Recognition of an Azospirillum DUF3850 Protein by a Nanobody

A phenylalanine on a β-strand marked the site examined here, a patch of strands and adjoining loops on a DUF3850 domain-containing protein from Azospirillum. The binder was a nanobody of 120 residues. All structures and binding outcomes were computed rather than measured.

Target sequence: MADTRLHELKADPTPFSDIVSGRKRAEVRRDDRGFQVGDKLFLCEFDRQTQTYSGRQCCAQITHIQRDYGLPEGLVVLSVDVLSTLNVVPEAAGQTGGGGE

Starting nanobody: QVQLQESGGGLVQAGGSLRLSCAASGRTFGISIMAWFRQTPGKEREFVAAILWGDGTTLYADSVKGRLTISRGNAKNTVSLQMNVLKPDDTAVYYCAALQVTRSRLKTYWGQGTQVTVSS

Numbering runs sequentially along each chain and follows no antibody scheme. Target residues are identified as such, and all others belong to the nanobody. At the outset, Ile33 of CDR1 and Leu99 of CDR3 rested on that phenylalanine, target Phe42, while CDR2 lay against target Ser84 and Leu86. Each trial was compared with the baseline, the best design up to that point.

1. With Leu52→Phe + Asp55→Glu, the nanobody was predicted to bind more loosely. In CDR2, the leucine had touched target Leu86, and the larger ring also reached target Phe42 and Cys59. Glu55 preserved the hydrogen bond to target Ser84. Framework Phe47 lost touch with target Thr4, but the contacts offered no clear explanation for the decline.

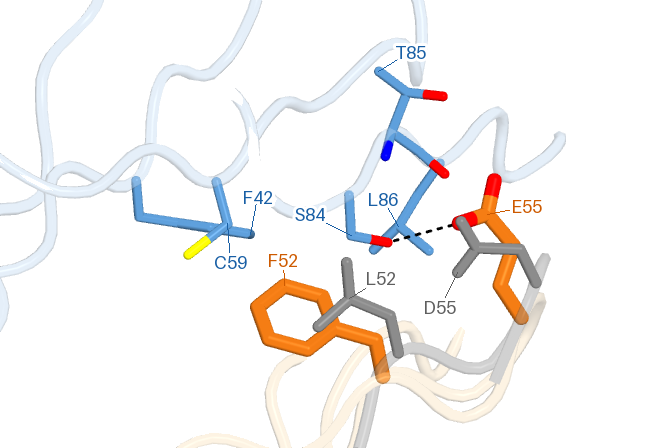
Leu52→Phe + Asp55→Glu near target Phe42, Ser84 and Leu86, with old side chains gray, new ones orange and target residues blue. In every panel, a dashed line is a polar contact in that particular model; the text follows the consensus of the predictions, so the two can differ.

2. Ile33→Gln + Asp55→Phe + Thr57→Ile + Arg103→Gln made for a looser predicted binder than the baseline. The complex could not be modelled reliably, so the new contacts were unknown. The edits put a polar group in place of the isoleucine on target Phe42 and removed both CDR2 side chains that had hydrogen-bonded to target Ser84. Either loss may have mattered.

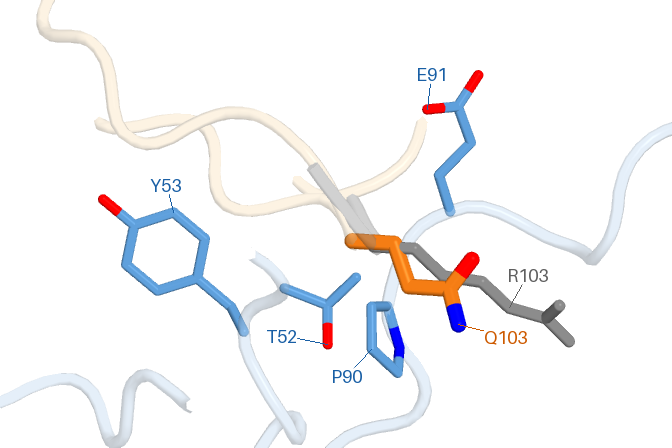
Arg103→Gln with target Thr52, Tyr53, Pro90 and Glu91.

3. Ser32→Thr + Asp55→Tyr pushed predicted binding downward. In CDR1, threonine kept the serine's hydrogen bond to target Gln57 and its contact with target Val88. Tyr55, however, gave up the bond to target Ser84 and only grazed target Thr85, while Val101 of CDR3 left target Pro90. Neither edit could be blamed individually.

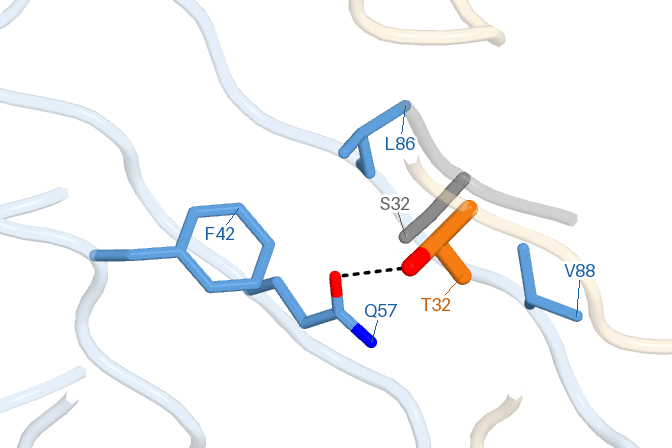
Ser32→Thr with target Phe42, Gln57, Leu86 and Val88.

4. With Arg105→Tyr in place, the nanobody was expected to bind about as well as before, and the baseline stood. Both side chains at this CDR3 position merely brushed target Tyr53. Exchanging a charge for a ring presumably mattered little so far out on the rim.

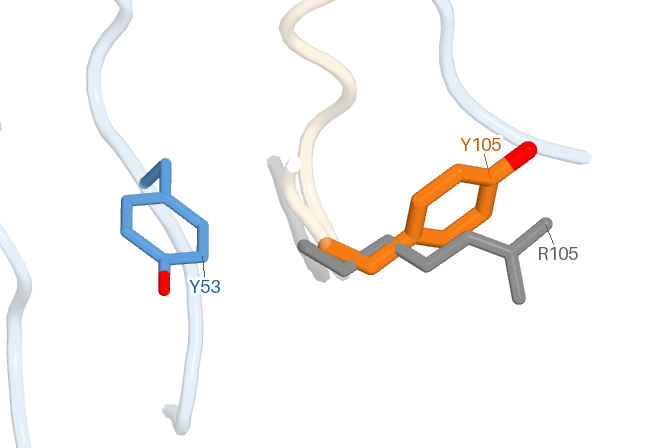
Arg105→Tyr beside target Tyr53.

5. Once Arg103→Leu was introduced, the nanobody was predicted to bind far more tightly, and this became the baseline. The main-chain hydrogen bond between CDR3 and target Tyr53 persisted, and leucine added packing against target Pro90 and Ala92. These nonpolar loop residues probably suited a hydrocarbon side chain better than a charged one, which is costly to strip of water. Framework Asp62 and Ser63 also gained hydrogen bonds to target Asp3.

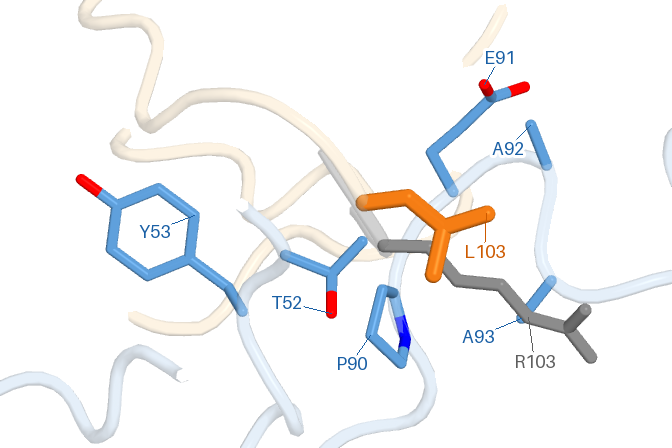
Arg103→Leu with target Tyr53, Pro90 and Ala92.

6. Ile31→Ser produced a far looser binder in the prediction. The CDR1 isoleucine had made only marginal contact with target Val88, and serine actually sat closer. Yet the nanobody shifted on the target, Phe29 losing target Val89 and Glu91, and Ser32 losing target Val88. Isoleucine may therefore have supported the shape of its own loop, a role that interface contacts would not reveal.

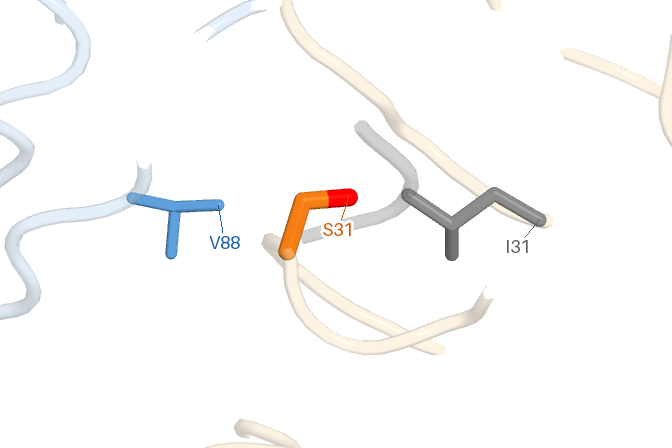
Ile31→Ser beside target Val88.

7. Phe29→Pro + Ile33→Trp + Leu59→Phe + Leu103→Met drove predicted binding sharply downward. Trp33 extended to target Leu6, Phe59 of CDR2 to target Leu83, and Met103 to target Thr52. Against these gains, Pro29 lost target Val89 and Pro90, Arg27 lost its salt bridge to target Glu91, and Thr57 its bond to target Ser84. A rigid proline and a bulky indole might each have distorted CDR1.

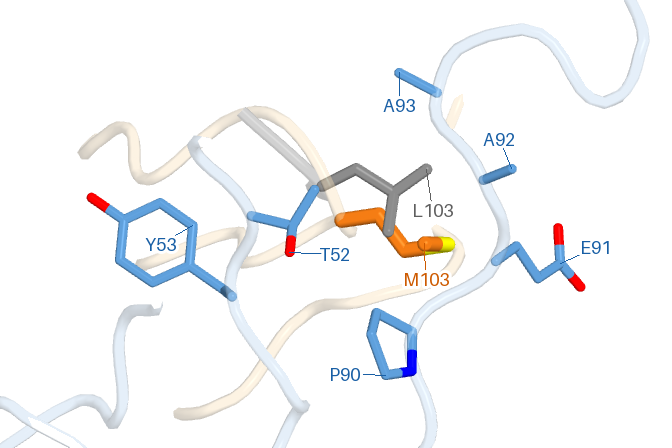
Leu103→Met with target Thr52, Tyr53, Pro90 and Ala92.

8. The Arg27→Lys + Leu99→Val variant was expected to bind much worse. Arginine in CDR1 had paired with target Glu91 and touched target Thr96, whereas lysine, despite the same charge, found no stable partner. Val99 still met target Glu8, but Thr102 of CDR3 parted from target Glu91. The lost ion pair or the shorter, β-branched residue at 99 could have been responsible.

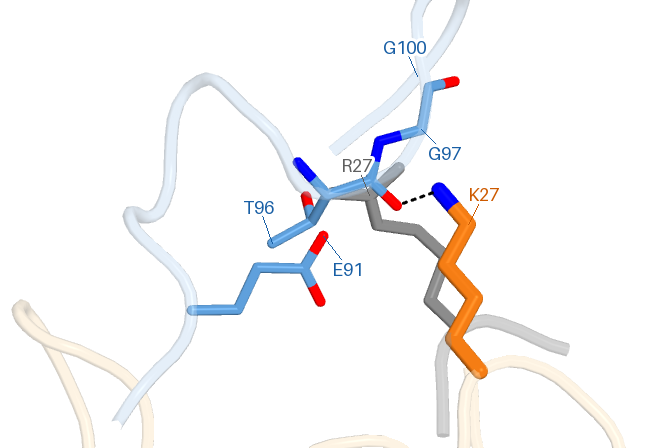
Arg27→Lys with target Glu91 and Thr96.

9. With Ile33→Leu + Leu106→Arg, the modelled nanobody bound more tightly, and both edits entered the baseline. Leu33 stayed on target Phe42. In CDR3, Arg106 retained the leucine's packing on target Cys44 and Tyr53, adding a salt bridge to target Glu8 and a hydrogen bond to target Tyr53. A long stem with a charged tip plausibly suited this mixed surface despite the like charge of nearby target Lys10, though the two edits were not separated.

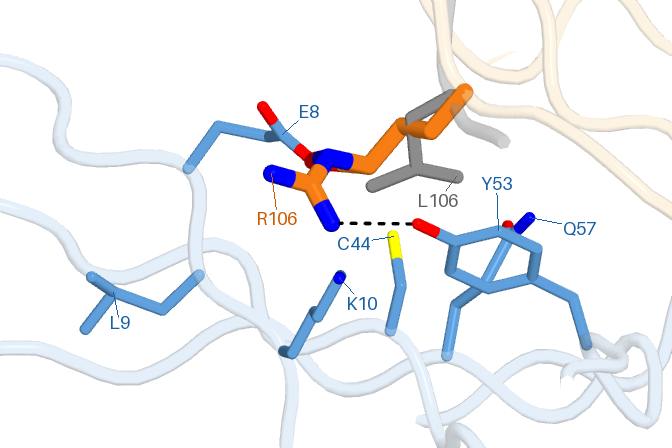
Leu106→Arg with target Glu8, Lys10, Cys44 and Tyr53.

10. Leu52→His + Asp55→Glu + Leu99→Tyr + Arg106→Ile yielded a tighter predicted binder, and all four edits were carried forward. Where leucine had offered only nonpolar contact, His52 hydrogen-bonded to target Gln57 and Ser84 while lying against target Cys59, Thr85 and Leu86. Tyr99 covered target Leu6 and Phe42. Glu55 lost its hold on the target, and Ile106 surrendered the salt bridge but still packed on target Glu8, Cys44 and Tyr53. The two rings may have outweighed those losses.

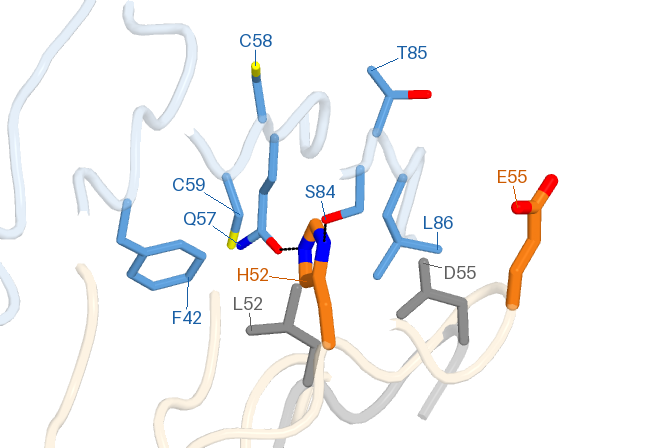
Leu52→His + Asp55→Glu with target Gln57, Cys59, Ser84 and Leu86.

11. Phe29→Tyr + Leu103→Trp left predicted binding essentially where it was, and neither edit was kept. Tyr29 traded some packing on the target loop for a hydrogen bond to the backbone of target Val89. Trp103 moved from target Pro90 to target Thr52, retaining the main-chain bond to target Tyr53. Gains and losses seemed to balance.

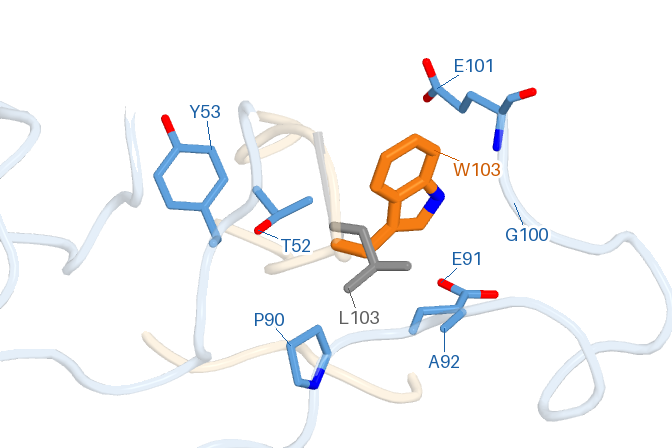
Leu103→Trp with target Thr52, Tyr53 and Pro90.

12. With Phe29→Ser in place, the nanobody was expected to bind much as before, so the baseline was unchanged. The ring's contacts with target Val89, Pro90 and Glu91 gave way to a hydrogen bond with target Glu91. Either the polar bond compensated, or the ring had contributed less than its contacts suggested.

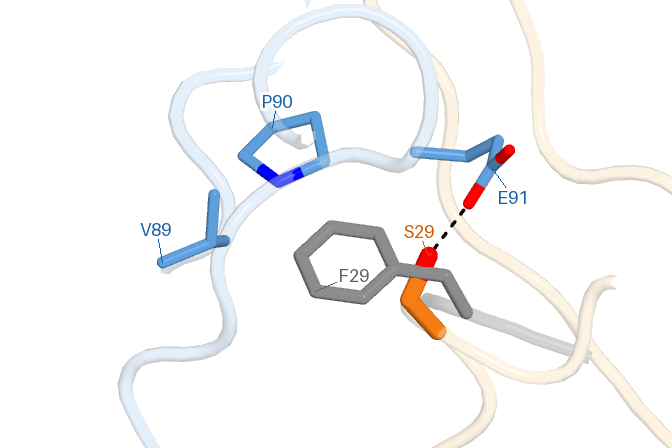
Phe29→Ser with target Val89, Pro90 and Glu91.

13. Once Ser32→Tyr + Leu103→Phe was introduced, the modelled nanobody bound more loosely. Tyr32 touched target Gln57 without the serine's hydrogen bond and lost target Val88, while His52 also lost packing on target Gln57. Phe103 exchanged target Pro90 for target Ala92 and added a main-chain bond to target Glu91. Since a larger ring had been tolerated at 103 in trial 11, crowding at 32 was the likelier cause.

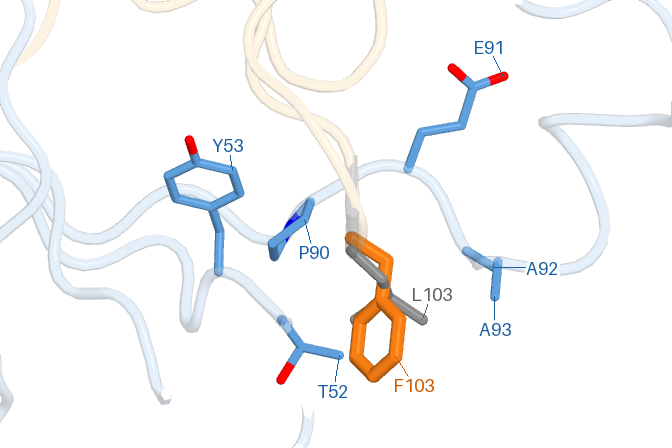
Leu103→Phe with target Tyr53, Pro90, Glu91 and Ala92.

14. Tyr99→Leu + Val101→Ile made a looser predicted binder than the baseline. Leu99 abandoned target Leu6 and Phe42 and scarcely reached target Glu8. Ile101 kept the valine's contacts with the target loop and added target Tyr53, Gly55 and Gln57. Uncovering the hydrophobic patch may have cost more than this returned, although the isoleucine could itself have been too large.

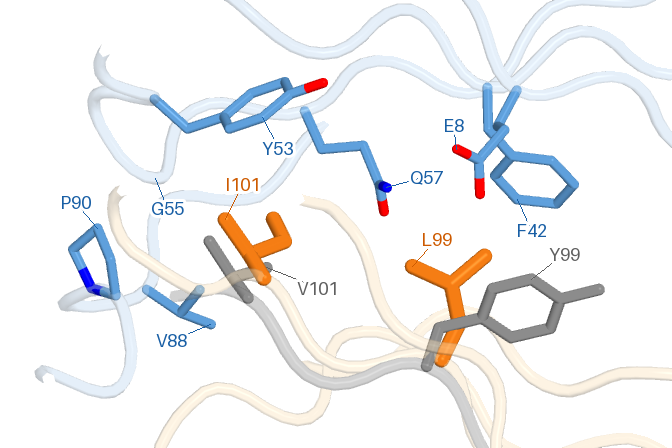
Tyr99→Leu + Val101→Ile with target Glu8, Phe42, Tyr53 and Pro90.

15. Leu33→Phe + His52→Tyr + Gly54→Phe + Ser104→Tyr sent predicted binding steeply downward. Phe33 reached target Leu6 as well as target Phe42. Tyr52 held target Ser84 and Leu86 but lost target Gln57, Cys59 and Thr85. Phe54 in CDR2 found no lasting contact, and Tyr104 in CDR3 settled on target Thr52 and Ala93. The added bulk may have disturbed the fit.

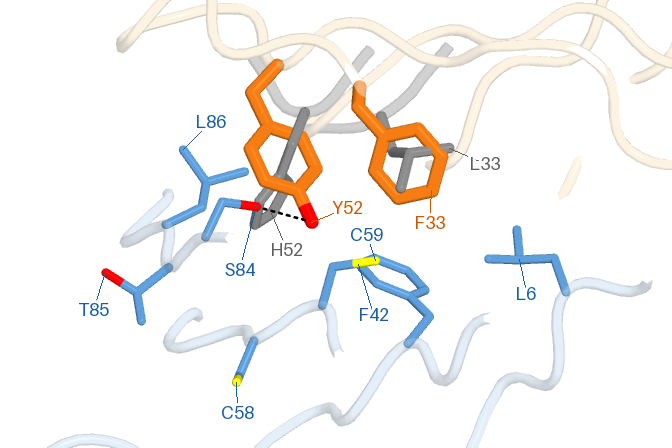
Leu33→Phe + His52→Tyr with target Leu6, Phe42, Ser84 and Leu86.

16. With Leu33→Phe alone, the nanobody was expected to bind far worse. The ring remained on target Phe42 and gained target Cys59, but His52 lost packing on target Ser84, and framework Glu46 and Ala61 left target Asp3 and Thr4. The space over target Phe42 apparently suited an aliphatic residue better than a ring, consistent with trials 7 and 15.

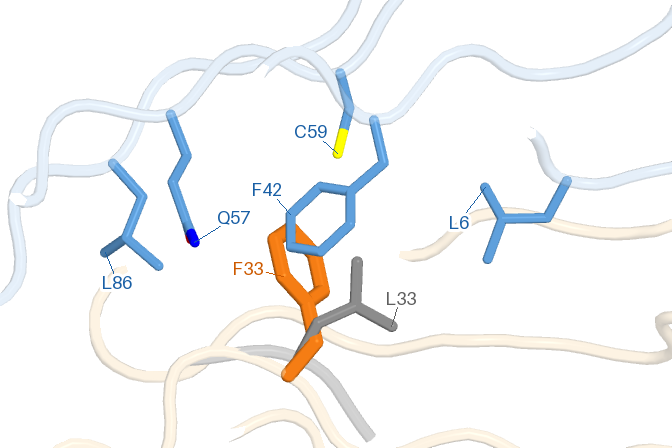
Leu33→Phe with target Leu6, Phe42 and Cys59.

17. With Thr57→Tyr + Arg105→Leu, the nanobody was predicted to bind about as before, and the baseline was retained. Tyr57 lay on target Leu83 and Ser84, just as threonine had, and Leu105 was as peripheral to target Tyr53 as arginine. Neither edit appeared to engage any new surface.

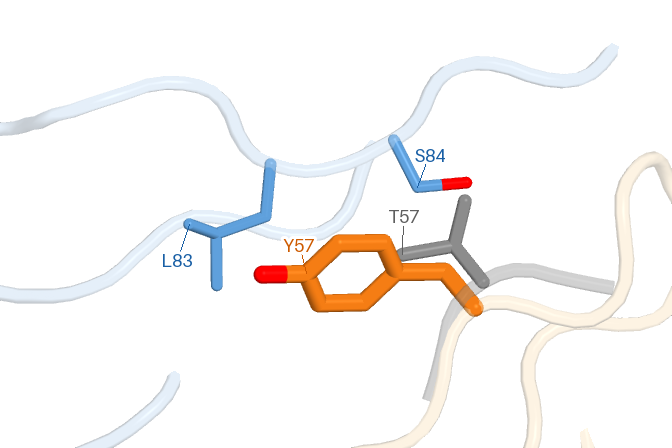
Thr57→Tyr with target Leu83 and Ser84.

18. His52→Leu + Thr102→Lys + Arg105→Leu + Thr108→His made the predicted binding neither clearly tighter nor looser, and the edits were dropped. Leu52 kept only target Leu86, forfeiting the histidine's hydrogen bonds. However, Thr57 regained its bond to target Ser84, His108 of CDR3 bonded to target Glu8, and Lys102 touched target Gly94. Leu105 stayed at the rim. The histidine thus seemed replaceable, perhaps because other polar contacts compensated.

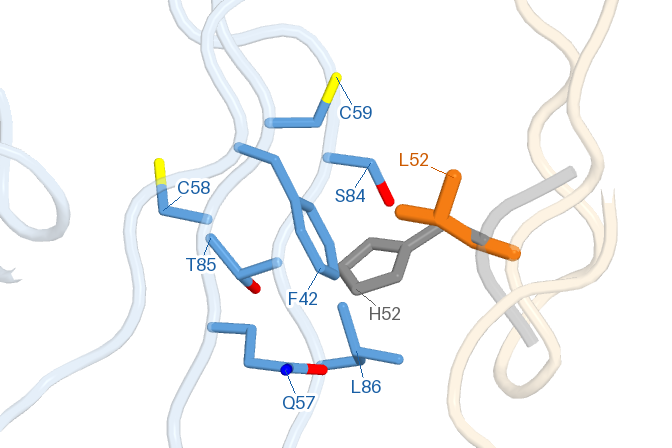
His52→Leu with target Gln57, Cys59, Ser84 and Leu86.

19. Phe29→Leu + Ser32→Val + Gly54→Val + Ser104→Met pushed predicted binding far downward. Leu29 moved out to target Gln95 and Gly98. Val32 touched target Phe42 and Gln57 but could not supply the serine's hydrogen bond. Val54 met target Leu86, and Met104 remained marginal. Losing the hydroxyl at 32 or the flexibility of glycine at 54 was a plausible cause, but neither was isolated.

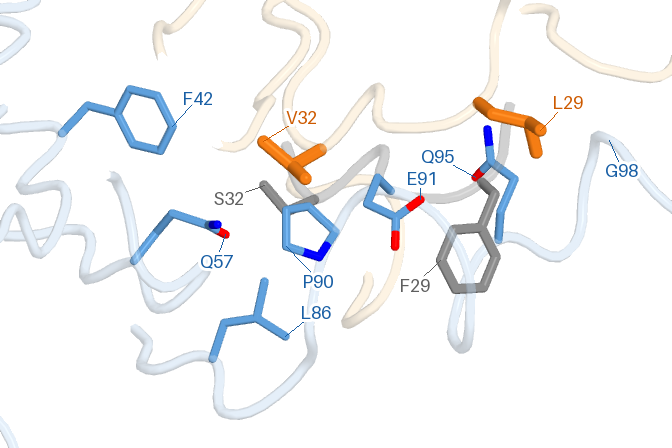
Phe29→Leu + Ser32→Val with target Phe42, Gln57, Glu91 and Gln95.

The best design was that of trial 10, with a confidently modelled interface and far better predicted binding than the start. It carried Ile33→Leu + Leu52→His + Asp55→Glu + Leu99→Tyr + Arg103→Leu + Leu106→Ile.

Final nanobody: QVQLQESGGGLVQAGGSLRLSCAASGRTFGISLMAWFRQTPGKEREFVAAIHWGEGTTLYADSVKGRLTISRGNAKNTVSLQMNVLKPDDTAVYYCAAYQVTLSRIKTYWGQGTQVTVSS

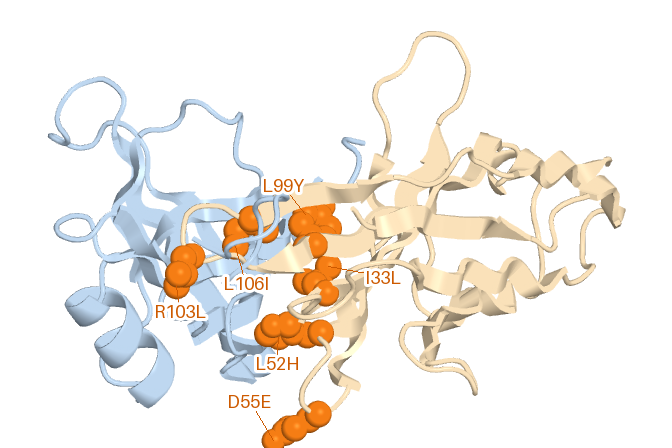
The final complex, with the target pale blue, the nanobody pale orange and side chains that differ from the start as orange spheres.

The predictions favored a hydrophobic center of well-matched size, with leucine or isoleucine at 33 on target Phe42 and tyrosine at 99 across target Leu6 and Phe42. The clearest single gain came from leucine at 103, bonded through its main chain to target Tyr53 and packed on target Pro90. Val101 gripped the same target loop, position 106 covered target Cys44 and Tyr53 with an aliphatic chain, and Phe47 and Leu59 extended the nonpolar contact. Around this center, the favored designs had a small hydrogen-bonding serine at 32 for target Gln57 and a polar partner for target Ser84, such as His52.

Position 105 was permissive, as were 29 and 57 for some replacements. The predictions argued most directly against an aromatic ring at 33, serine in place of Ile31 and a return to arginine at 103. Replacing Arg27, Ser32 or Gly54 was also disfavored, though only in combination with other edits. Added bulk often brought new contacts without improving predicted binding, particularly when neighboring residues lost their own.